# Interface mutations in a minibinder against steroid delta-isomerase

The target was steroid delta-isomerase from Burkholderiaceae.

Target sequence: MPQGPDSAAMKATLLAYVERFNAGDAEGVAALYADDATVEDPVGTQPIVGKPAILAFYQHATALGARLEVVAPPRGSHGNAAALTFAVHARLEGRPARIDVTDIMTFGDDGKIRSMRAHWGPDDVHFV

Starting binder sequence: SVEEEVVAALEAALERYPSERFREKALEAYRFFSRLAREPGLTEEEKDRYWLVFAIMLNWFIFGFEAANR

Predicted structure:
């Protein structure tokens, strides 16, 4: 069994992720990740590997002005994984849009995110 | 190389998606990640990781264009 922080601690990290992202704090978001973590966003694309690349990803992503809205309480587990379900509010070609996403994150013993996989497909994009 | 593949993908995307908004975002992201990938002292793997982040951002912009124009 992979080891990790308890279920409540994983949920707290998921909520910190949202708070830091919405504050434009890309360094704070990256700090939640392990040094060798991966980000697959969306699932099915080449993963981003390592904290310098993850920081650069969030530096650019937060600068685009997207905002995250938690739409269901985070879910923990009996293992090292937790789930966050949220909406991304962004502009796509100038049009306001909402993308419905579930992130699945796995955690190491140190409480850092080891992997993040963002689940959304073309049918999860809605123009408002 | 990763750089060569990604630059070719950018050029193809700029031709296929003739939106000024798309062009501005794609080129801004290209400038940002190419500067990171060209810093002195990086290994080839570290450079490739930055180019791959740009490729991911380009795919997001392509997806956004396609979604907005369906």
């Amino acid at each position: 069994m992979p080891q990790g922080p308890d279920s409540a601690a994983m949920k707290a990290t998921l909520l910190a992720y949202v708070e830091r992202f919405n504050a434009g704090d890309a360094e704070g978001v990256a700090a939640l990740y392990a040094d060798d973590a991966t980000v697959e966003d969306p699932v099915g694309t080449q993963p981003i590997v390592g904290k310098p690349a993850i920081l650069a990803f969030y530096q650019h992503a937060t600068a685009l002005g997207a905002r995250l809205e938690v739409v269901a309480p985070p879910r923990g587990s009996h293992g090292n994984a937790a789930a966050l379900t949220f909406a991304v509010h962004a502009r796509l070609e100038g049009r306001p849009a909402r993308i419905d996403v579930t992130d699945i994150m796995t955690f190491g013993d140190d409480g850092k995110i080891r992997s993040m996989r963002a689940h959304w497909g073309p049918d999860d994009v809605h123009f408002v | 190389s990763v750089e060569e593949e990604v630059v070719a993908a950018l050029e193809a995307a700029l031709e296929r998606y003739p939106s000024e908004r798309f062009r501005e975002k794609a080129l801004e992201a290209y400038r940002f990640f190419s500067r990171l990938a060209r810093e002195p002292g990086l290994t080839e793997e570290e450079k490739d990781r930055y180019w791959l982040v740009f490729a991911i951002m380009l795919n997001w912009f392509i997806f956004g264009f396609e979604a907005a124009n369906r």

All structures and changes in binding described here were predicted by computation, and none was measured.

## The middle of helix 3 and the adjoining helix 2

In trial 1, L52R and V53A together scored below the starting design, which served as the first parent. On binder helix 3, L52 had rested against target Q46, and V53 against target I48, A53 and F57. The variant could not be placed reliably, so a loss of nonpolar packing was only a possible explanation.

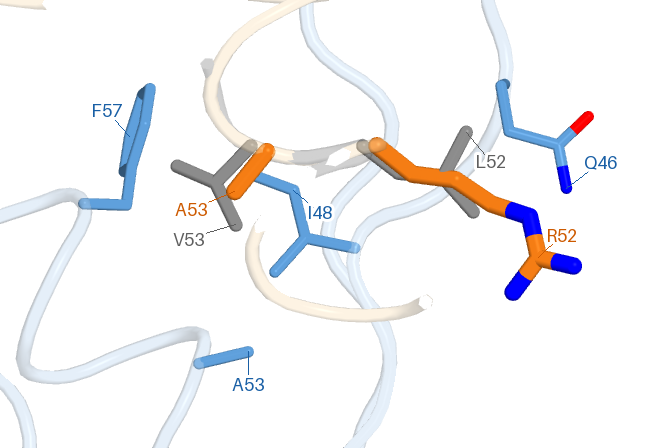
L52R and V53A overlaid on the parent's pose near target Q46, I48, A53 and F57, with old side chains gray, new ones orange and target residues blue. Each close-up shows one of several predicted models, with close polar atoms joined by dashes; the description keeps to bonds found in a majority of the models.

Trial 2 combined R21H, F22K and W60M and was predicted to be very harmful. Binder R21 and F22 had met the target loop at E93, while W60 had contacted target F57 and hydrogen-bonded to the D41 backbone. Methionine cannot donate that bond, but without a dependable model the cost could not be divided among the mutations.

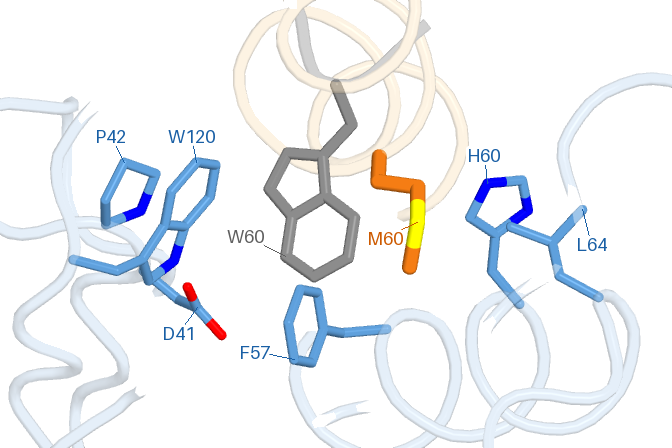
W60M beside target D41, F57 and W120.

L36H, L52P and V53K, in trial 3, scored far below the parent. Binder L36 had only grazed target A56, whereas L52 and V53 had made firmer contacts. The variant's binding mode was uncertain, but proline may have distorted helix 3, and lysine would have brought a charge to target I48 and F57.

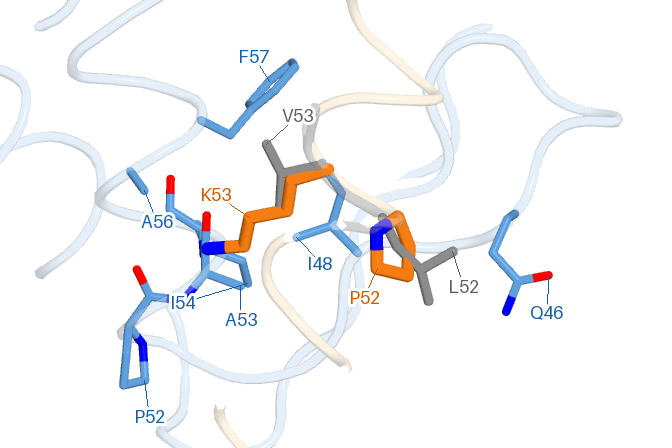
V53K and L52P overlaid on the parent's pose near target Q46, I48 and F57.

Trial 4 paired A29E with Y50L and also scored far below the parent. Binder A29, on helix 2, had lain against target H60, and Y50 had covered target P52 and A56. Leucine may have been too short to replace that ring, although no reliable complex emerged to support the idea.

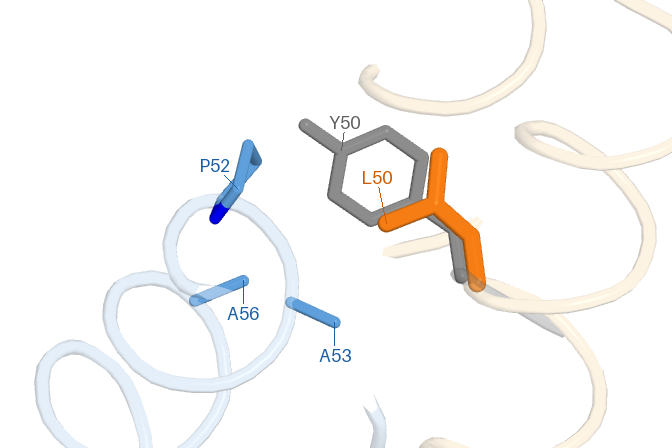
Y50L superimposed on the parent's pose beside target P52, A53 and A56.

In trial 5, R21A, A29L and F65I were predicted to be strongly harmful. Binder R21 and F65 had both touched target E93, so shortening them may have uncovered that loop, while leucine may have crowded target H60. The variant's placement was again unresolved.

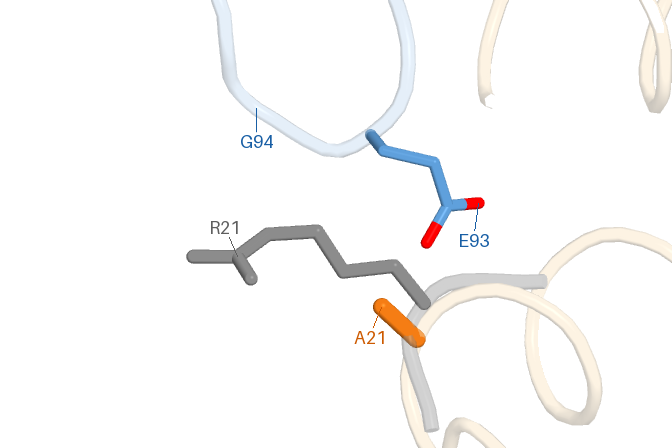
R21A overlaid on the parent's pose near target E93 and G94.

## Helix 3 along the target loop from D41 to V49

Trial 6 introduced R49G, I56N and F65Y, scored far above the parent and replaced it. Binder N56 kept the isoleucine's contact with target I48 and added a hydrogen bond to the target D41 backbone. Binder Y65 stayed against target E93, while G49 gave up the contact with target V49. Nearby, binder F63 shifted from target P122 and V125 to P42 and T45. Pairing an amide with the loop backbone was a plausible source of the gain, although I56N was not tested alone.

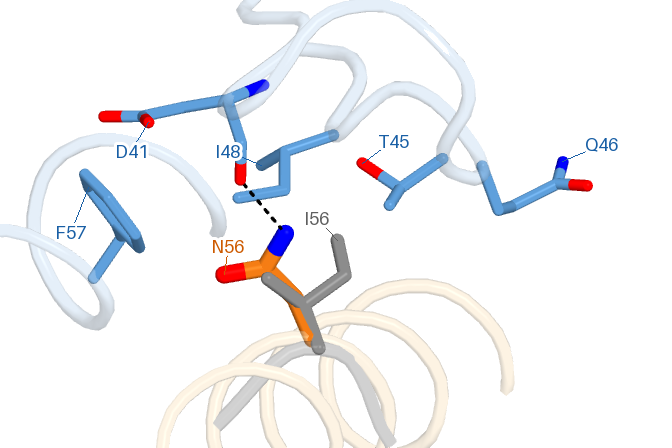
I56N among target D41, T45, I48 and F57.

N56Q and N69H, in trial 7, were predicted to be helpful and were carried forward. The longer amide of binder Q56 retained the bond to target D41 and reached target T45 to form another. Binder H69 met target E93, where asparagine had had no steady partner, and binder W60 settled against target F57, A61 and L64. Either mutation could have supplied the benefit.

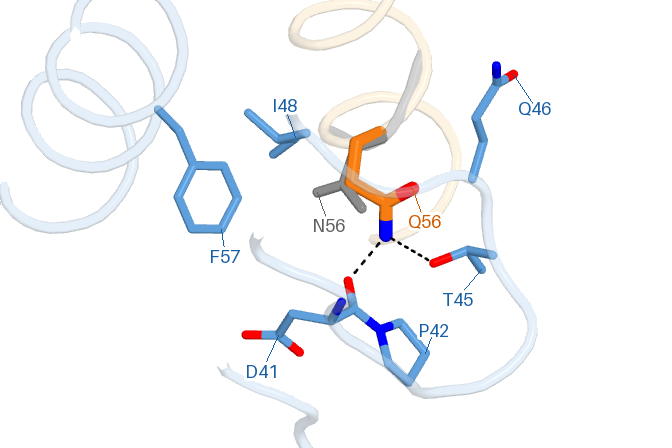
N56Q beside target D41, T45 and I48.

With G49R, V53A and N59R, trial 8 scored above the parent and became the new one. Binder R49 regained target V49, the smaller A53 kept only target I48, and R59 remained at the fringe of target T45. Helix 2 also gained contacts, including binder E28 with target H60 and binder F33 with target F57. Since V53A had also appeared in trial 1, that earlier loss may have reflected L52R or the different background.

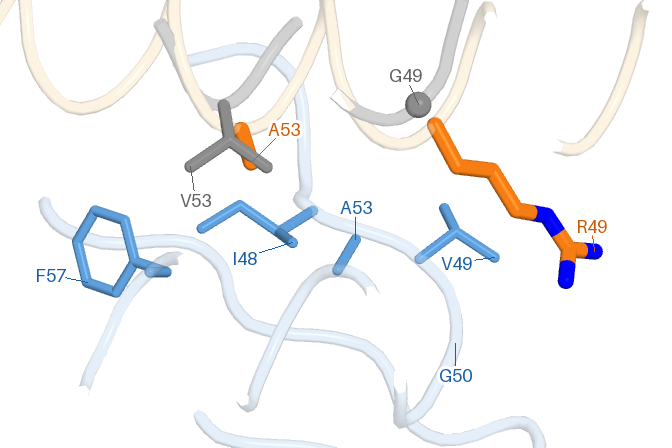
V53A and G49R near target I48, V49, A53 and F57.

## The aromatic face against the target helix

Trial 9 tested F32N, A53F and Y65H, which scored far below the parent. Binder F32 had spanned target A56, Q59 and H60, and Y65 had touched target E93. No trustworthy complex was obtained, but asparagine probably covered less of the helix, and a ring at binder position 53 may not have fitted beside target I48.

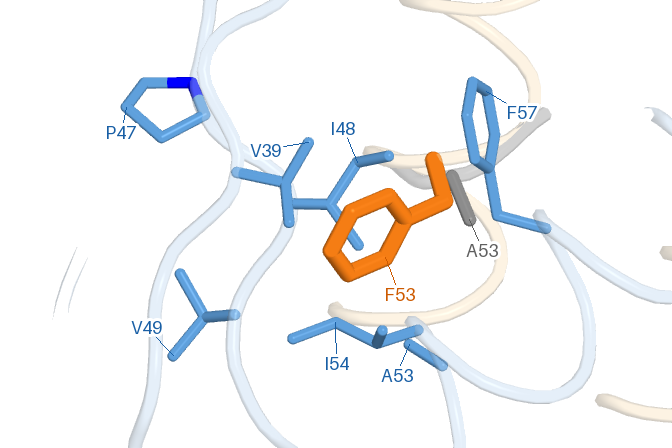
A53F overlaid on the parent's pose among target I48, A53 and F57.

For F32P, F33D and Y65G in trial 10, the predicted effect was severely harmful. Binder F32 and F33 had together covered target A56, F57, Q59 and H60. Both rings were removed, and proline and glycine tend to destabilize helices, so the fold may have suffered as well. The variant had no clear position on the target.

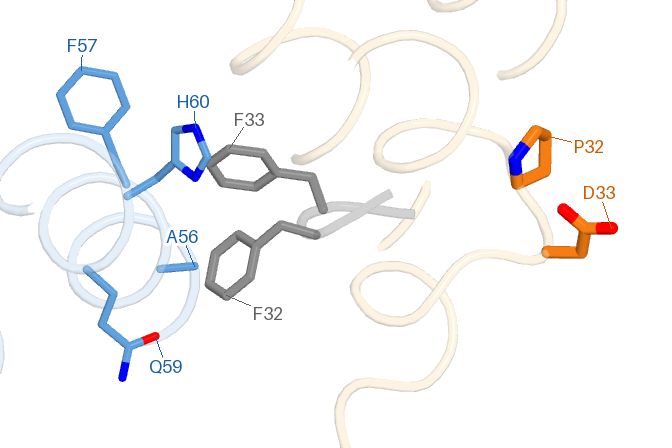
F32P and F33D superimposed on the parent's pose near target A56, F57, Q59 and H60.

Trial 11, comprising A29E, F32L and F61D, scored far below the parent. Binder E29 formed a hydrogen bond to target H60, but L32 lost steady contact with the target and D61 no longer reached target L64. Binder F33 also withdrew from target F57 and H60. The new polar bond apparently could not compensate for the lost aromatic packing.

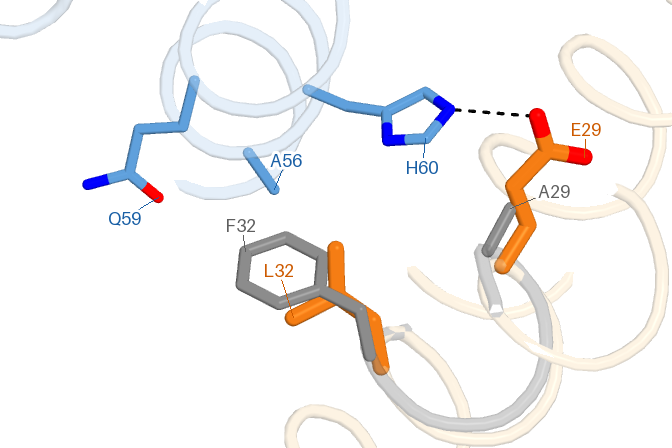
F32L and A29E beside target A56, Q59 and H60.

W60E and R70W were predicted to be very harmful in trial 12. Binder R70, at the chain end, had scarcely reached target P122, whereas W60 had nestled among target D41, F57, A61 and L64. A carboxylate in this largely nonpolar site, close to an aspartate, seemed the likelier cause, though the complex could not be modelled with confidence.

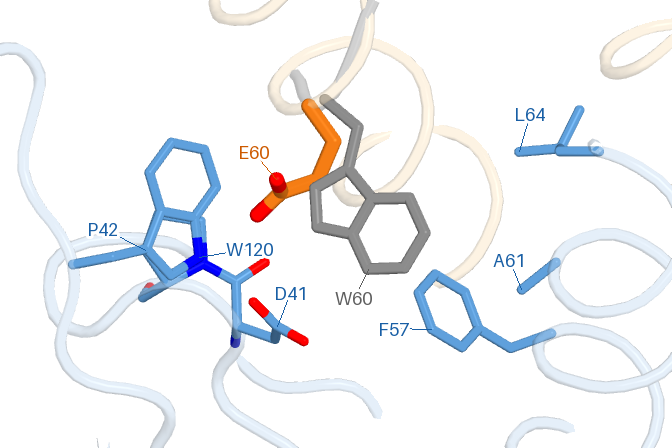
W60E overlaid on the parent's pose among target D41, F57, A61 and L64.

In trial 13, F32D, Y50W and F63S scored far below the parent. Binder D32 hydrogen-bonded to target H60 but left target A56 and Q59, and binder W50 also lost target A56. Binder S63 retained target W120 without covering P42 or T45. As in trial 11, added hydrogen bonds appeared to be a poor exchange for broad packing.

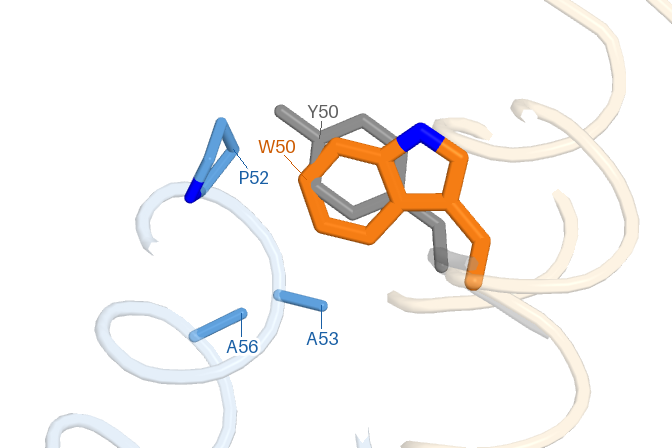
Y50W beside target P52, A53 and A56.

## Side chains around target F57 and D41

Trial 14 brought together R49G, Q56N and M57K and was predicted to be harmful. Binder G49 only skimmed target V49, while N56 preserved the hydrogen bonds to target D41 and T45. Binder K57 stayed against target F57 and H60 but lost A61, and may have paid a penalty for burying a charge where methionine had been.

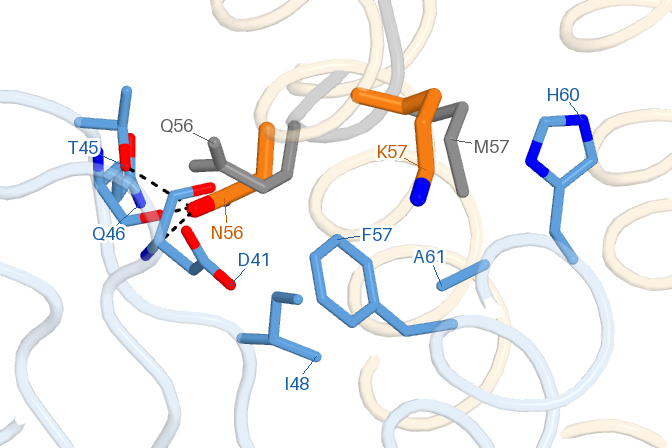
Q56N and M57K near target D41, T45, F57, H60 and A61.

F32Y and F33I scored below the parent in trial 15. Binder Y32 kept target A56 and hydrogen-bonded to target Q59, but no longer lay against H60. Binder I33 merely brushed target A56, where phenylalanine had also reached F57 and H60. The branched side chain probably lacked the ring's reach, although the two effects were not separated.

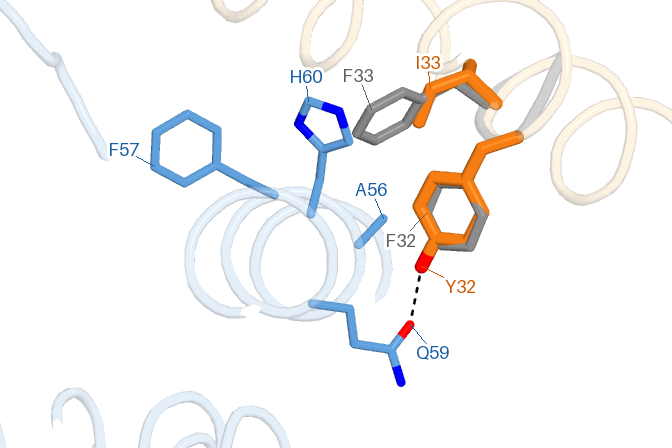
F32Y and F33I beside target A56, F57, Q59 and H60.

In trial 16, the combination of W60Y and F61L was predicted to be harmful. Binder Y60 contacted target L92 in place of the tryptophan's partners and lacked its bond to the target D41 backbone. Binder L61 lost contact with target L64. Even these conservative replacements seemed unable to reproduce the shape of the original pair.

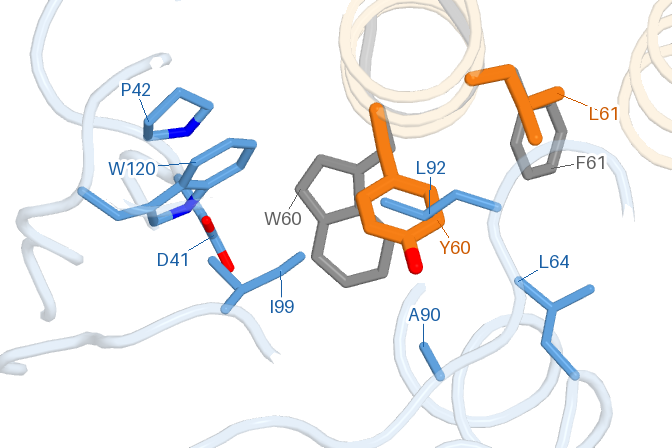
W60Y and F61L near target D41, L64 and L92.

Trial 17 combined K25D, R49G and Q56N and scored about level with the parent, which was retained. Binder position 25 stayed peripheral, moving from the edge of target R91 to that of E93. Binder G49 loosened the contact with target V49, and N56 bonded to the backbone of target D41 and Q46. Because trial 14 had shared R49G and Q56N, the comparison pointed to M57K as the probable liability there.

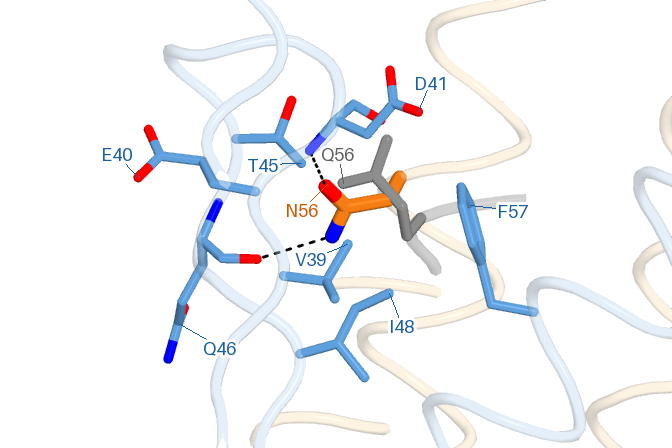
Q56N among target D41, T45, Q46 and I48.

Q56N and R59N, in trial 18, were predicted to be harmless but brought no gain and were not kept. Binder N56 maintained the hydrogen bonds to target D41 and T45, and position 59 remained marginal. Either amide thus appeared adequate at position 56, which raised the possibility that N69H had contributed to the gain in trial 7.

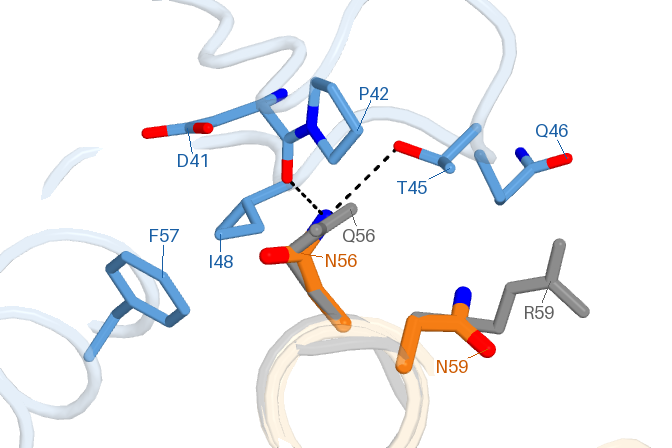
Q56N and R59N near target D41, T45, I48 and F57.

## The interface as a whole

The best design was that of trial 8, which scored far above the start and had a confidently modelled interface. Its net mutations were V53A, I56Q, N59R, F65Y and N69H.

Final binder sequence: SVEEEVVAALEAALERYPSERFREKALEAYRFFSRLAREPGLTEEEKDRYWLAFAQMLRWFIFGYEAAHR

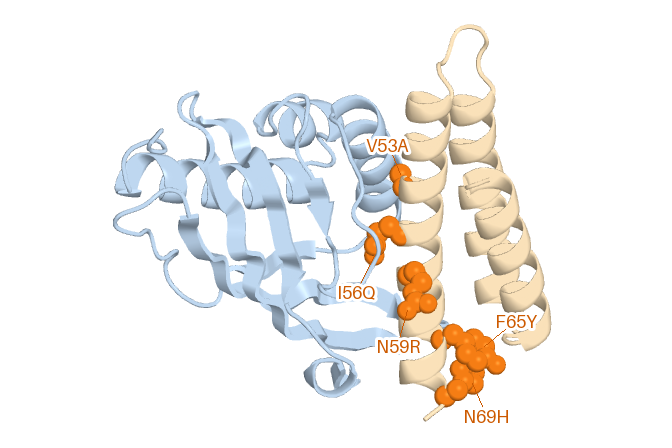
The final complex, with the target pale blue, the binder pale orange and side chains that differ from the start as orange spheres.

The predictions favored a broad hydrophobic face against the target helix from P52 to L64, supplied by aromatic binder residues F32, F33, Y50 and F61 and by uncharged M57. At the target's D41 loop they favored hydrogen-bond donors, namely tryptophan at binder position 60 and glutamine or asparagine at 56, with F63 alongside. Binder R21, Y65 and H69 covered target E93, a small nonpolar residue suited position 53, and positions 49 and 59 appeared tolerant.

Because mutations were always made in groups, these assignments remained inferences. The models generally disfavored variants that removed the central rings, put bulk at binder position 53, introduced charge at 53, 57, 60 or 61, or placed proline within the contacting helices.